# Antibody variants against a helix and strand surface of a GIY-YIG endonuclease

This site on a GIY-YIG endonuclease from Orbiliaceae posed a mixed chemical problem. Acidic helix residues, which are costly to take out of water, lay beside a proline-containing loop, an arginine and strands with exposed hydrophobic side chains. An antibody Fv had to accommodate them all at once.

Target sequence: MPRAKKPTVDKLVATEVPTGRTDSAIIITLSKEELQKYIDREKTYFFRINPWNQNVTKVWLYIKDPIKCITHVAVVGPLKARGDLGPLGRSNAAFNSGILNNGRHKFKAAYEVTSILKLAREMEFMHIIENRYSKPTANGNVYADKMMSDELEEVPLQIIF

Starting Fv: VH: QLQLQESGPGLVKPSETLTLTCTVSGGSISSGYAEWVWIRQPPGKGLEWIGHITYEGVTNYNPSLKSRVTVSVDTSKNQFSLKLNSVAATDTALYYCARRDLSSGKRAIDIWGQGTLVTVSS VL: QSALTQPASVSGSPGQSITISCTGTSSDIGNYDKVSWYQQHPGKAPELMIYKVSNRPSGVSDRFSGSKSGNTASLTISGLQAEDEADYYCSSTNVLQQYVFGGGTKLTVL

Folding the sequences together gives this model.
């Protein structure tokens, strides 16, 4: 679907345009079923093999086939290392111990999901490709580039929790 | 030029419901990049966000008022409205409607109505 | 009480520069670039002066500039004029999409 026409905006002075990644956001991929578990509070942590860079507080959620859209954003807490999680739940215990099924637990970083918000308009995969934005991947940490992040920030958000 | 005008009663009795309407002119309320906002300012005091709505009906409210507040939109009339239940003297304030522009990640209130004074008194 | 802290008042003489601070937390100022500043003259509606920390809308004098460092945003007014005498509010949107205003700063031009 073509994007709605933007309203006229104030002229920006080039030297005053924000630079860098102070509000850096990451994109992660979930299945629809995984997203629902976070919405239902059955899962409360994103577990990652490696920690994210710097002060990421927003995580855009790309929902894979058949949805293929960024549909939600999660607000996350600070990096937690092994031993840092509360004692409840088998996932927390496995992360803390570093042991899963008599082998090494591969995840070394955890981020508490403190809120989930739904985009009023989803960002479709084809739109991401057509605009040459950062592509979501199944396993990697993908950072939204500045233009992609600015566009995502144009979308009204509905608080789920 | 897009303009906002508040309308509603200037006087409301305690425990009653305050209803205000904001009429949007010179543009459409059905903008995908707009949040339509209610803000109030008690006499001699600062600004307090009440809540906002999008043309699709997506709402967010100030937690301190959420139990008493409803914001609604009527796209056919190019209007959005505030309903504040069970008012008390502390709800006496100048009430503004406003537009928050989300385009280009701006997320700032760039258009304000003139404000309408609402007094809660017996 | 406001979540964003501003001084209650500041003053300056015509031609001077003054700075108004707005201090919050990492979740509303430090890690976020959506700080706005509003000017309000007595009896008038507020007017947007700065958005996204440092951007000026069309029609706002280049005497107004914004910045932030850590959890503190700043509005600087150079070449102070009598017409700058007003109340100034900072604002940010927190992670839950709730608007947060500072308590306001009364600027007096002596």
């Amino acid at each position: 679907m073509p994007r709605a026409k933007k309203p006229t905006v104030d002229k920006l002075v080039a030297t005053e345009v924000p630079t860098g990644r102070t509000d850096s956001a990451i994109i992660i991929t979930l299945s629809k079923e995984e997203l629902q578990k976070y919405i239902d509070r059955e899962k409360t942590y994103f577990f990652r093999i490696n920690p994210w860079n710097q002060n990421v507080t927003k995580v855009w959620l790309y929902i894979k086939d058949p949805i293929k859209c960024i549909t939600h954003v999660a607000v996350v807490g600070p990096l937690k290392a092994r031993g840092d999680l509360g004692p409840l739940g088998r996932s927390n215990a496995a992360f803390n111990s570093g042991i899963l099924n008599n082998g090494r637990h591969k995840f070394k970083a955890a981020y508490e999901v403190t809120s989930i918000l739904k985009l009023a308009r989803e960002m479709e995969f084809m739109h991401i490709i057509e605009n040459r934005y950062s592509k979501p991947t199944a396993n990697g940490n993908v950072y939204a580039d500045k233009m992609m992040s600015d566009e995502l920030e144009e979308v009204p958000l509905q608080i789920i929790f | 030029q897009l303009q906002l005008q508040e309308s509603g009663p200037g006087l409301v009795k305690p425990s009653e419901t305050l209803t205000l309407t904001c009429t949007v002119s010179g543009g459409s309320i059905s903008s995908g990049y707009a949040e339509w906002v209610w803000i109030r300012q008690p006499p001699g005091k600062g600004l307090e966000w009440i809540g906002h709505i999008t043309y699709e009906g997506v709402t967010n409210y100030n937690p301190s008022l959420k139990s008493r507040v409803t914001v609604s939109v009527d796209t056919s009339k190019n209007q959005f409205s505030l309903k504040l239940n069970s008012v008390a003297a502390t709800d006496t304030a100048l009430y503004y409607c406003a537009r928050r522009d989300l385009s280009s990640g701006k997320r700032a209130i760039d258009i304000w109505g003139q404000g309408t004074l609402v007094t809660v008194s017996s | 009480q406001s979540a964003l802290t501003q001084p209650a008042s500041v003053s300056g003489s015509p031609g001077q520069s003054i700075t108004i601070s707005c201090t919050g937390t990492s979740s509303d100022i430090g890690n976020y670039d959506k700080v706005s500043w509003y000017q309000q003259h007595p009896g008038k509606a507020p007017e947007l002066m700065i958005y996204k920390v440092s951007n000026r809308p069309s029609g706002v004098s280049d005497r107004f500039s914004g910045s932030k460092s850590g959890n503190t945003a700043s509005l600087t007014i150079s070449g102070l004029q009598a017409e700058d005498e007003a109340d100034y509010y900072c604002s940010s949107t927190n992670v839950l999409q709730q608007y947060v205003f500072g308590g306001g700063t009364k600027l007096t031009v002596l």

Residues were numbered sequentially along each chain. All structures were computed, and each effect came from comparing predicted interfaces, not from measurement. Every variant was built on and compared with the best design so far, called the reference.

## CDR-H1, CDR-L1 and neighbouring loops

The first variant combined heavy-chain Y33W with light-chain D33Y, K34H and S58Y, and its predicted affinity was far lower. Heavy-chain Tyr33 in CDR-H1 had rested against target Glu154, while light-chain Asp33 had sat near the like-charged target Asp23. The larger rings may have fitted poorly, but the complex could not be modelled reliably.

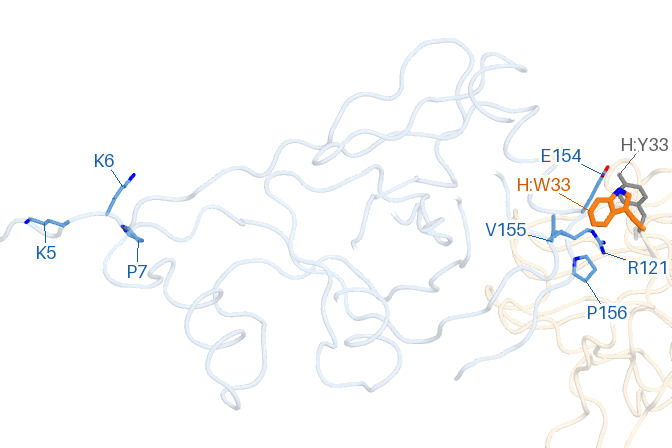
Heavy-chain Y33W near target Arg121, Glu154 and Pro156, with the old side chain gray, the new one orange and target residues blue. Here and below, any dashes link polar atoms that lie close in one sampled model; the text follows the consensus of the predictions, so the two can differ.

Heavy-chain G32S and Y33D with light-chain N31K and Q97G were predicted to diminish binding. The backbone of heavy-chain Gly32 had hydrogen-bonded to target Arg121, and light-chain Gln97 had lain against target Leu117 and Leu157. Glycine at light-chain 97 could not supply that side-chain packing, although an uncertain pose left the cause open.

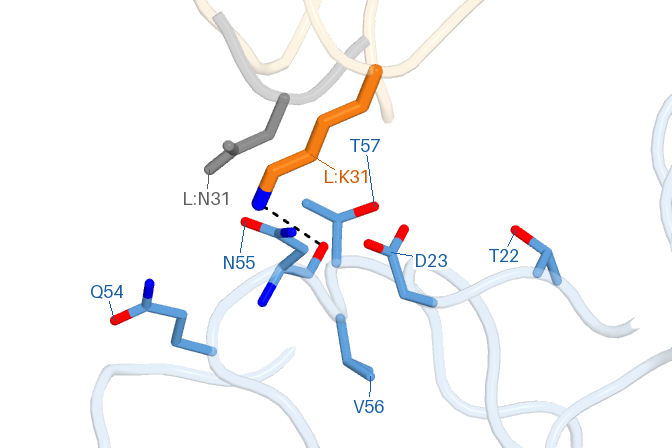
Light-chain N31K near target Asp23, Asn55 and Thr57.

Heavy-chain N60T and S103I with light-chain S54A and L96T gave a far poorer predicted binder, with no dependable placement on the target. Heavy-chain Asn60 had hydrogen-bonded to the backbone of target Leu157, whereas the other residues made marginal contact at most. Three new β-branched side chains might have strained the loops.

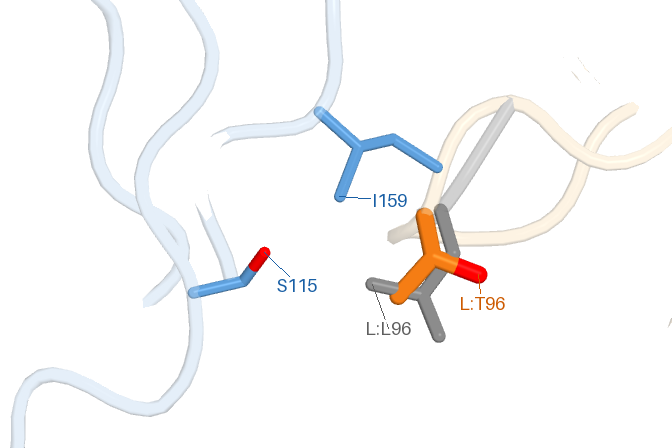
Light-chain L96T, superimposed on the reference pose, beside target Ser115 and Ile159.

With heavy-chain E56W and light-chain N31S and S54K, the Fv was predicted to bind far more weakly. Heavy-chain Glu56 had formed a salt bridge with target Arg121, which a bulky, neutral tryptophan could not reproduce. No trustworthy complex emerged to confirm this explanation, and the starting design remained the reference.

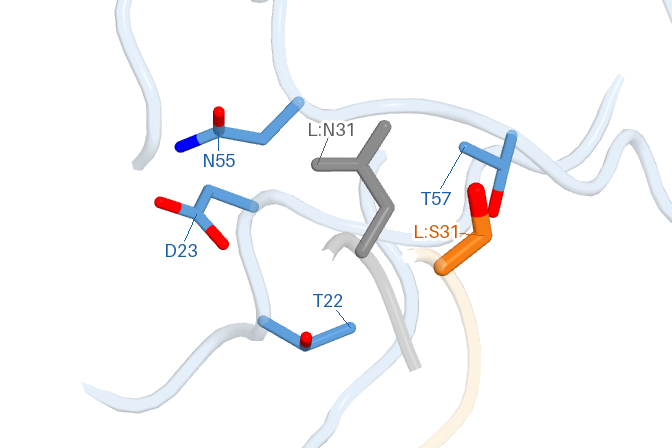
Light-chain N31S near target Asp23, Asn55 and Thr57.

## CDR-H2 and the segment from target Pro156 to Gln158

Heavy-chain T54S alone was predicted to boost binding and was carried forward. Serine kept threonine's contact with target Pro156 despite lacking its methyl group. Elsewhere, light-chain Val95 gained contact with target Lys58, and heavy-chain Arg107 lost its salt bridge to target Glu153, suggesting that the smaller residue let the Fv settle differently.

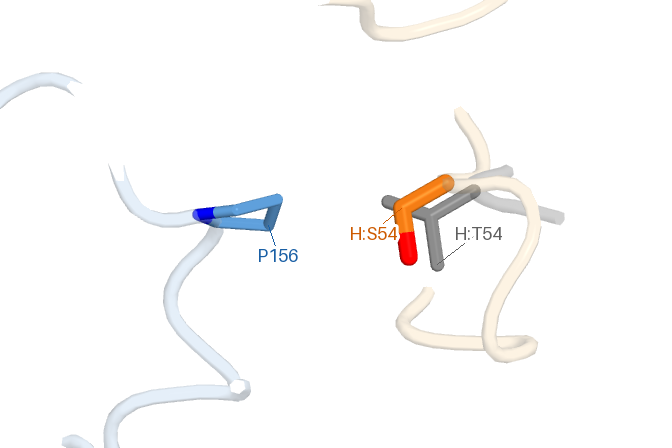
Heavy-chain T54S beside target Pro156.

Predicted affinity was higher with heavy-chain Y33R, V58I and S104K plus light-chain Y99Q, and this variant became the reference. Heavy-chain Arg33 added a salt bridge to target Glu154. The larger heavy-chain Ile58 touched target Ala120 in place of Pro156 and retained Gln158. Heavy-chain Lys104 preserved a backbone hydrogen bond to target Glu154, light-chain Gln99 made no lasting contact, and heavy-chain Asn60 lost its bond to target Leu157. No single change could be credited.

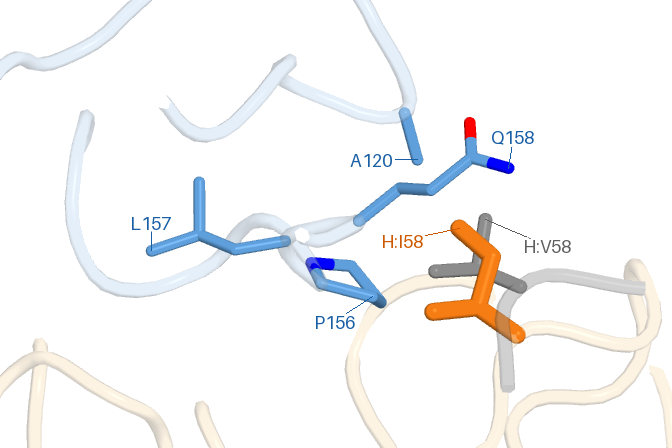
Heavy-chain V58I among target Ala120, Pro156, Leu157 and Gln158.

Heavy-chain R33E, S54A and I58V made a poorer predicted binder. Heavy-chain Glu33 put a negative charge beside target Glu154, Val58 no longer reached target Ala120, and Ala54 still met target Pro156. Repulsion and reduced packing plausibly outweighed the hydrogen bonds gained by heavy-chain Thr59 and Asn60.

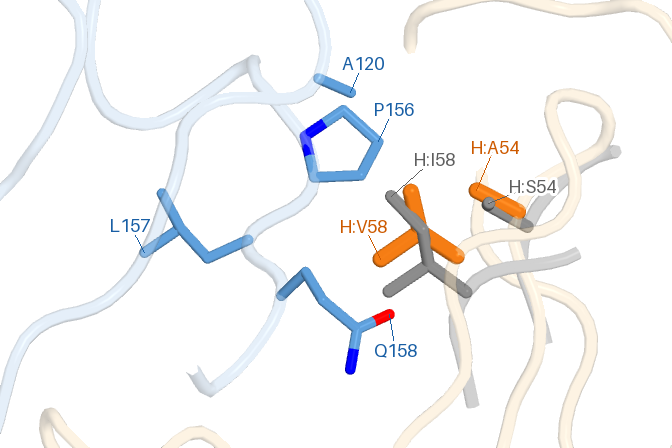
Heavy-chain I58V and S54A near target Ala120, Pro156 and Gln158.

## The heavy-chain loops around target Glu154

Heavy-chain L102Y, S103A and K104Y with light-chain V95Q were predicted to diminish binding sharply. Heavy-chain Leu102 in CDR-H3 had nestled against target Glu154 and Pro156, and light-chain Val95 against target Lys58 and Val75. Aromatic bulk at the former site or a polar amide at the latter may have disrupted packing, but the new geometry was unresolved.

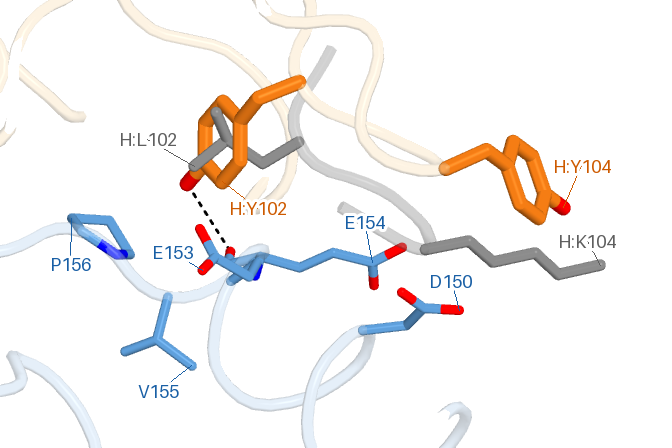
Heavy-chain L102Y and K104Y near target Asp150, Glu153, Glu154 and Pro156.

Heavy-chain I58P and K104Q with light-chain V95I left predicted affinity essentially unchanged, so the reference stood. Heavy-chain Pro58 touched target Pro156 and Leu157 as well as Ala120 and Gln158, while the other two residues kept their predecessors' contacts. The broader contact brought no evident net benefit.

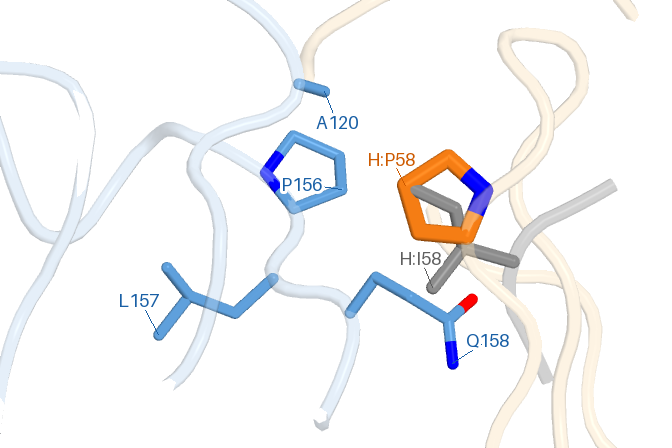
Heavy-chain I58P among target Ala120, Pro156, Leu157 and Gln158.

The variant carrying heavy-chain R33G, I58L and K104P was predicted to bind much more weakly. Glycine removed the side chain paired with target Glu154, and leucine altered the branching beside target Ala120 and Gln158. Proline, rigid and lacking an amide hydrogen, may have disturbed the backbone bond to Glu154. Without a reliable structure, these remained possibilities.

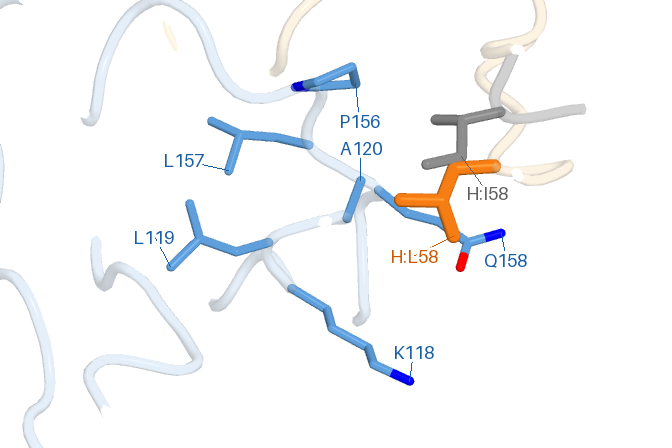
Heavy-chain I58L near target Ala120, Pro156 and Gln158.

After heavy-chain R33D, T59S and K104S, predicted affinity was about the same, and the changes were not kept. Heavy-chain Asp33 only grazed target Arg121 and Glu154, Ser59 made no stable contact, and Ser104 maintained the backbone bond. The salt bridge to Glu154 therefore appeared dispensable. Aspartate, being shorter, may have escaped the repulsion that glutamate met.

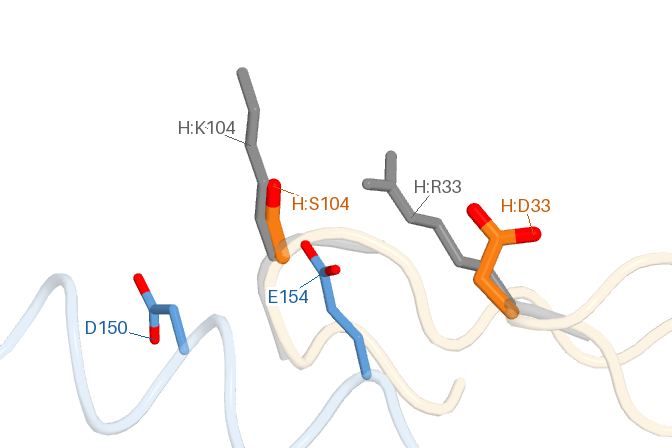
Heavy-chain K104S and R33D near target Asp150 and Glu154.

Heavy-chain R33Y and K104S with light-chain Q97N produced a better predicted binder, which became the reference. Heavy-chain Tyr33 lay against target Glu154 without a salt bridge, Ser104 kept the backbone bond, and the shorter light-chain Asn97 still reached target Leu157. Target Glu153 switched its salt bridge from light-chain Lys34 to heavy-chain Arg107 and was no longer close to the like-charged light-chain Asp33. That rearrangement may have helped, though no change was tested alone.

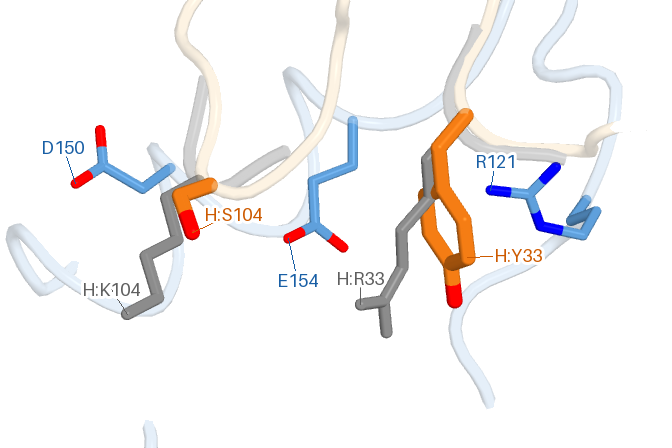
Heavy-chain R33Y and K104S near target Arg121, Asp150 and Glu154.

Predicted affinity was far lower with heavy-chain Y33N, S54L and L102Y. All three original residues had leaned on target Glu154 or Pro156, and their replacements could not be placed with confidence. Both variants containing L102Y thus fared badly, consistent with crowding near Pro156, although each carried other changes.

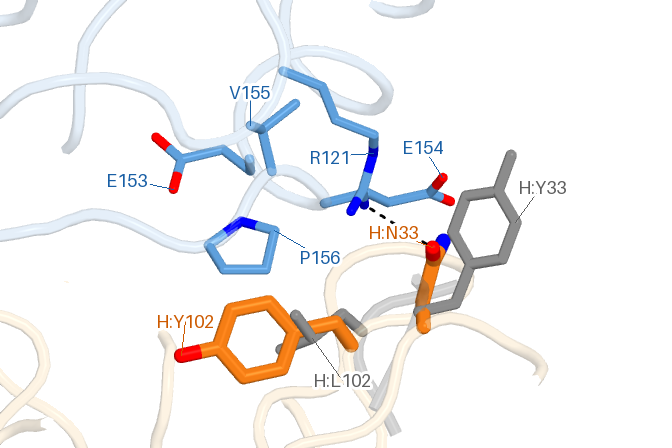
Heavy-chain L102Y and Y33N near target Arg121, Glu154 and Pro156.

## CDR-L3 and the target strands

Heavy-chain E56L with light-chain S27T and L96R was predicted to bind far more weakly. Heavy-chain Glu56 had by then only brushed target Ala120 and Arg121, light-chain Leu96 had skimmed target Ser115, Leu117 and Ile159, and light-chain Ser27 had no persistent contact. Arginine may have suited that largely hydrophobic patch poorly, but the pose was uncertain and such slight contacts did not explain so large a loss.

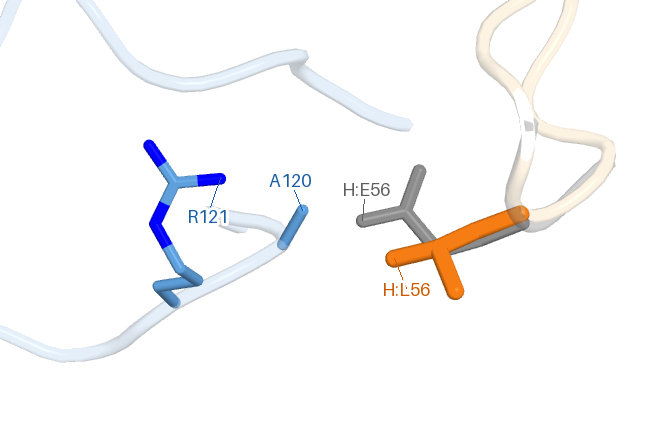
Heavy-chain E56L, superimposed on the reference pose, beside target Ala120 and Arg121.

Light-chain V95M alone gave a comparable predicted binder and was not adopted. Methionine met target Val75 just as valine had, suggesting that extra hydrophobic length was tolerated but added little.

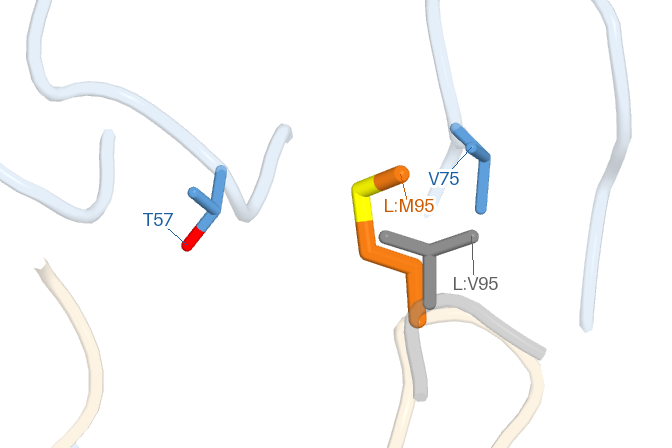
Light-chain V95M beside target Thr57 and Val75.

## The whole interface

The best design differed from the start by heavy-chain T54S and V58I and light-chain Q97N and Y99Q, and its predicted affinity was far higher.

Final Fv: VH: QLQLQESGPGLVKPSETLTLTCTVSGGSISSGYAEWVWIRQPPGKGLEWIGHISYEGITNYNPSLKSRVTVSVDTSKNQFSLKLNSVAATDTALYYCARRDLSSGKRAIDIWGQGTLVTVSS VL: QSALTQPASVSGSPGQSITISCTGTSSDIGNYDKVSWYQQHPGKAPELMIYKVSNRPSGVSDRFSGSKSGNTASLTISGLQAEDEADYYCSSTNVLNQQVFGGGTKLTVL

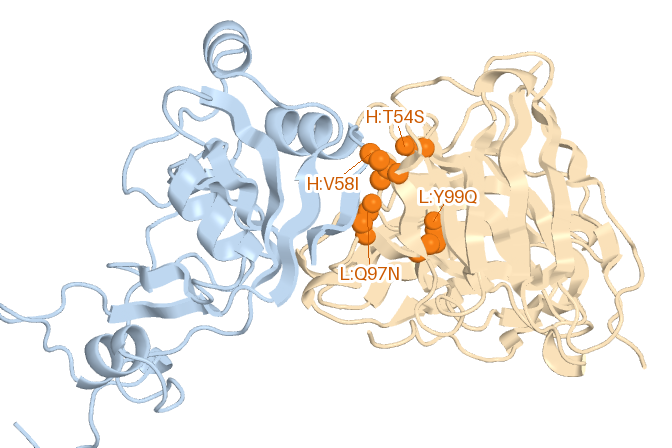
The final complex, with the target pale blue, the binder pale orange and side chains that differ from the start as orange spheres.

The predictions favored a heavy chain fitted closely around target Glu153 to Gln158. Heavy-chain Tyr33 and Leu102 supplied aromatic and aliphatic packing at target Glu154, the small Ser54 sat against target Pro156, and the hydrophobic Ile58 spanned target Ala120 and Gln158. Heavy-chain Arg107 paired with target Glu153 and bonded to the nearby backbone. Heavy-chain Gly32 and Ser104 made backbone hydrogen bonds, the latter also maintained by lysine or glutamine.

On the light chain, the predictions favored a hydrophobic residue at 95 against target Val75 and an amide at 97 against target Leu157, with Lys52 paired to target Asp150. They argued against glutamate at heavy-chain 33, bulky replacements at heavy-chain 54, 56 and 102, proline at heavy-chain 104, and polar residues at light-chain 95 and 96. Each of these cautions rested on variants with several changes, and only heavy-chain T54S raised predicted affinity in isolation.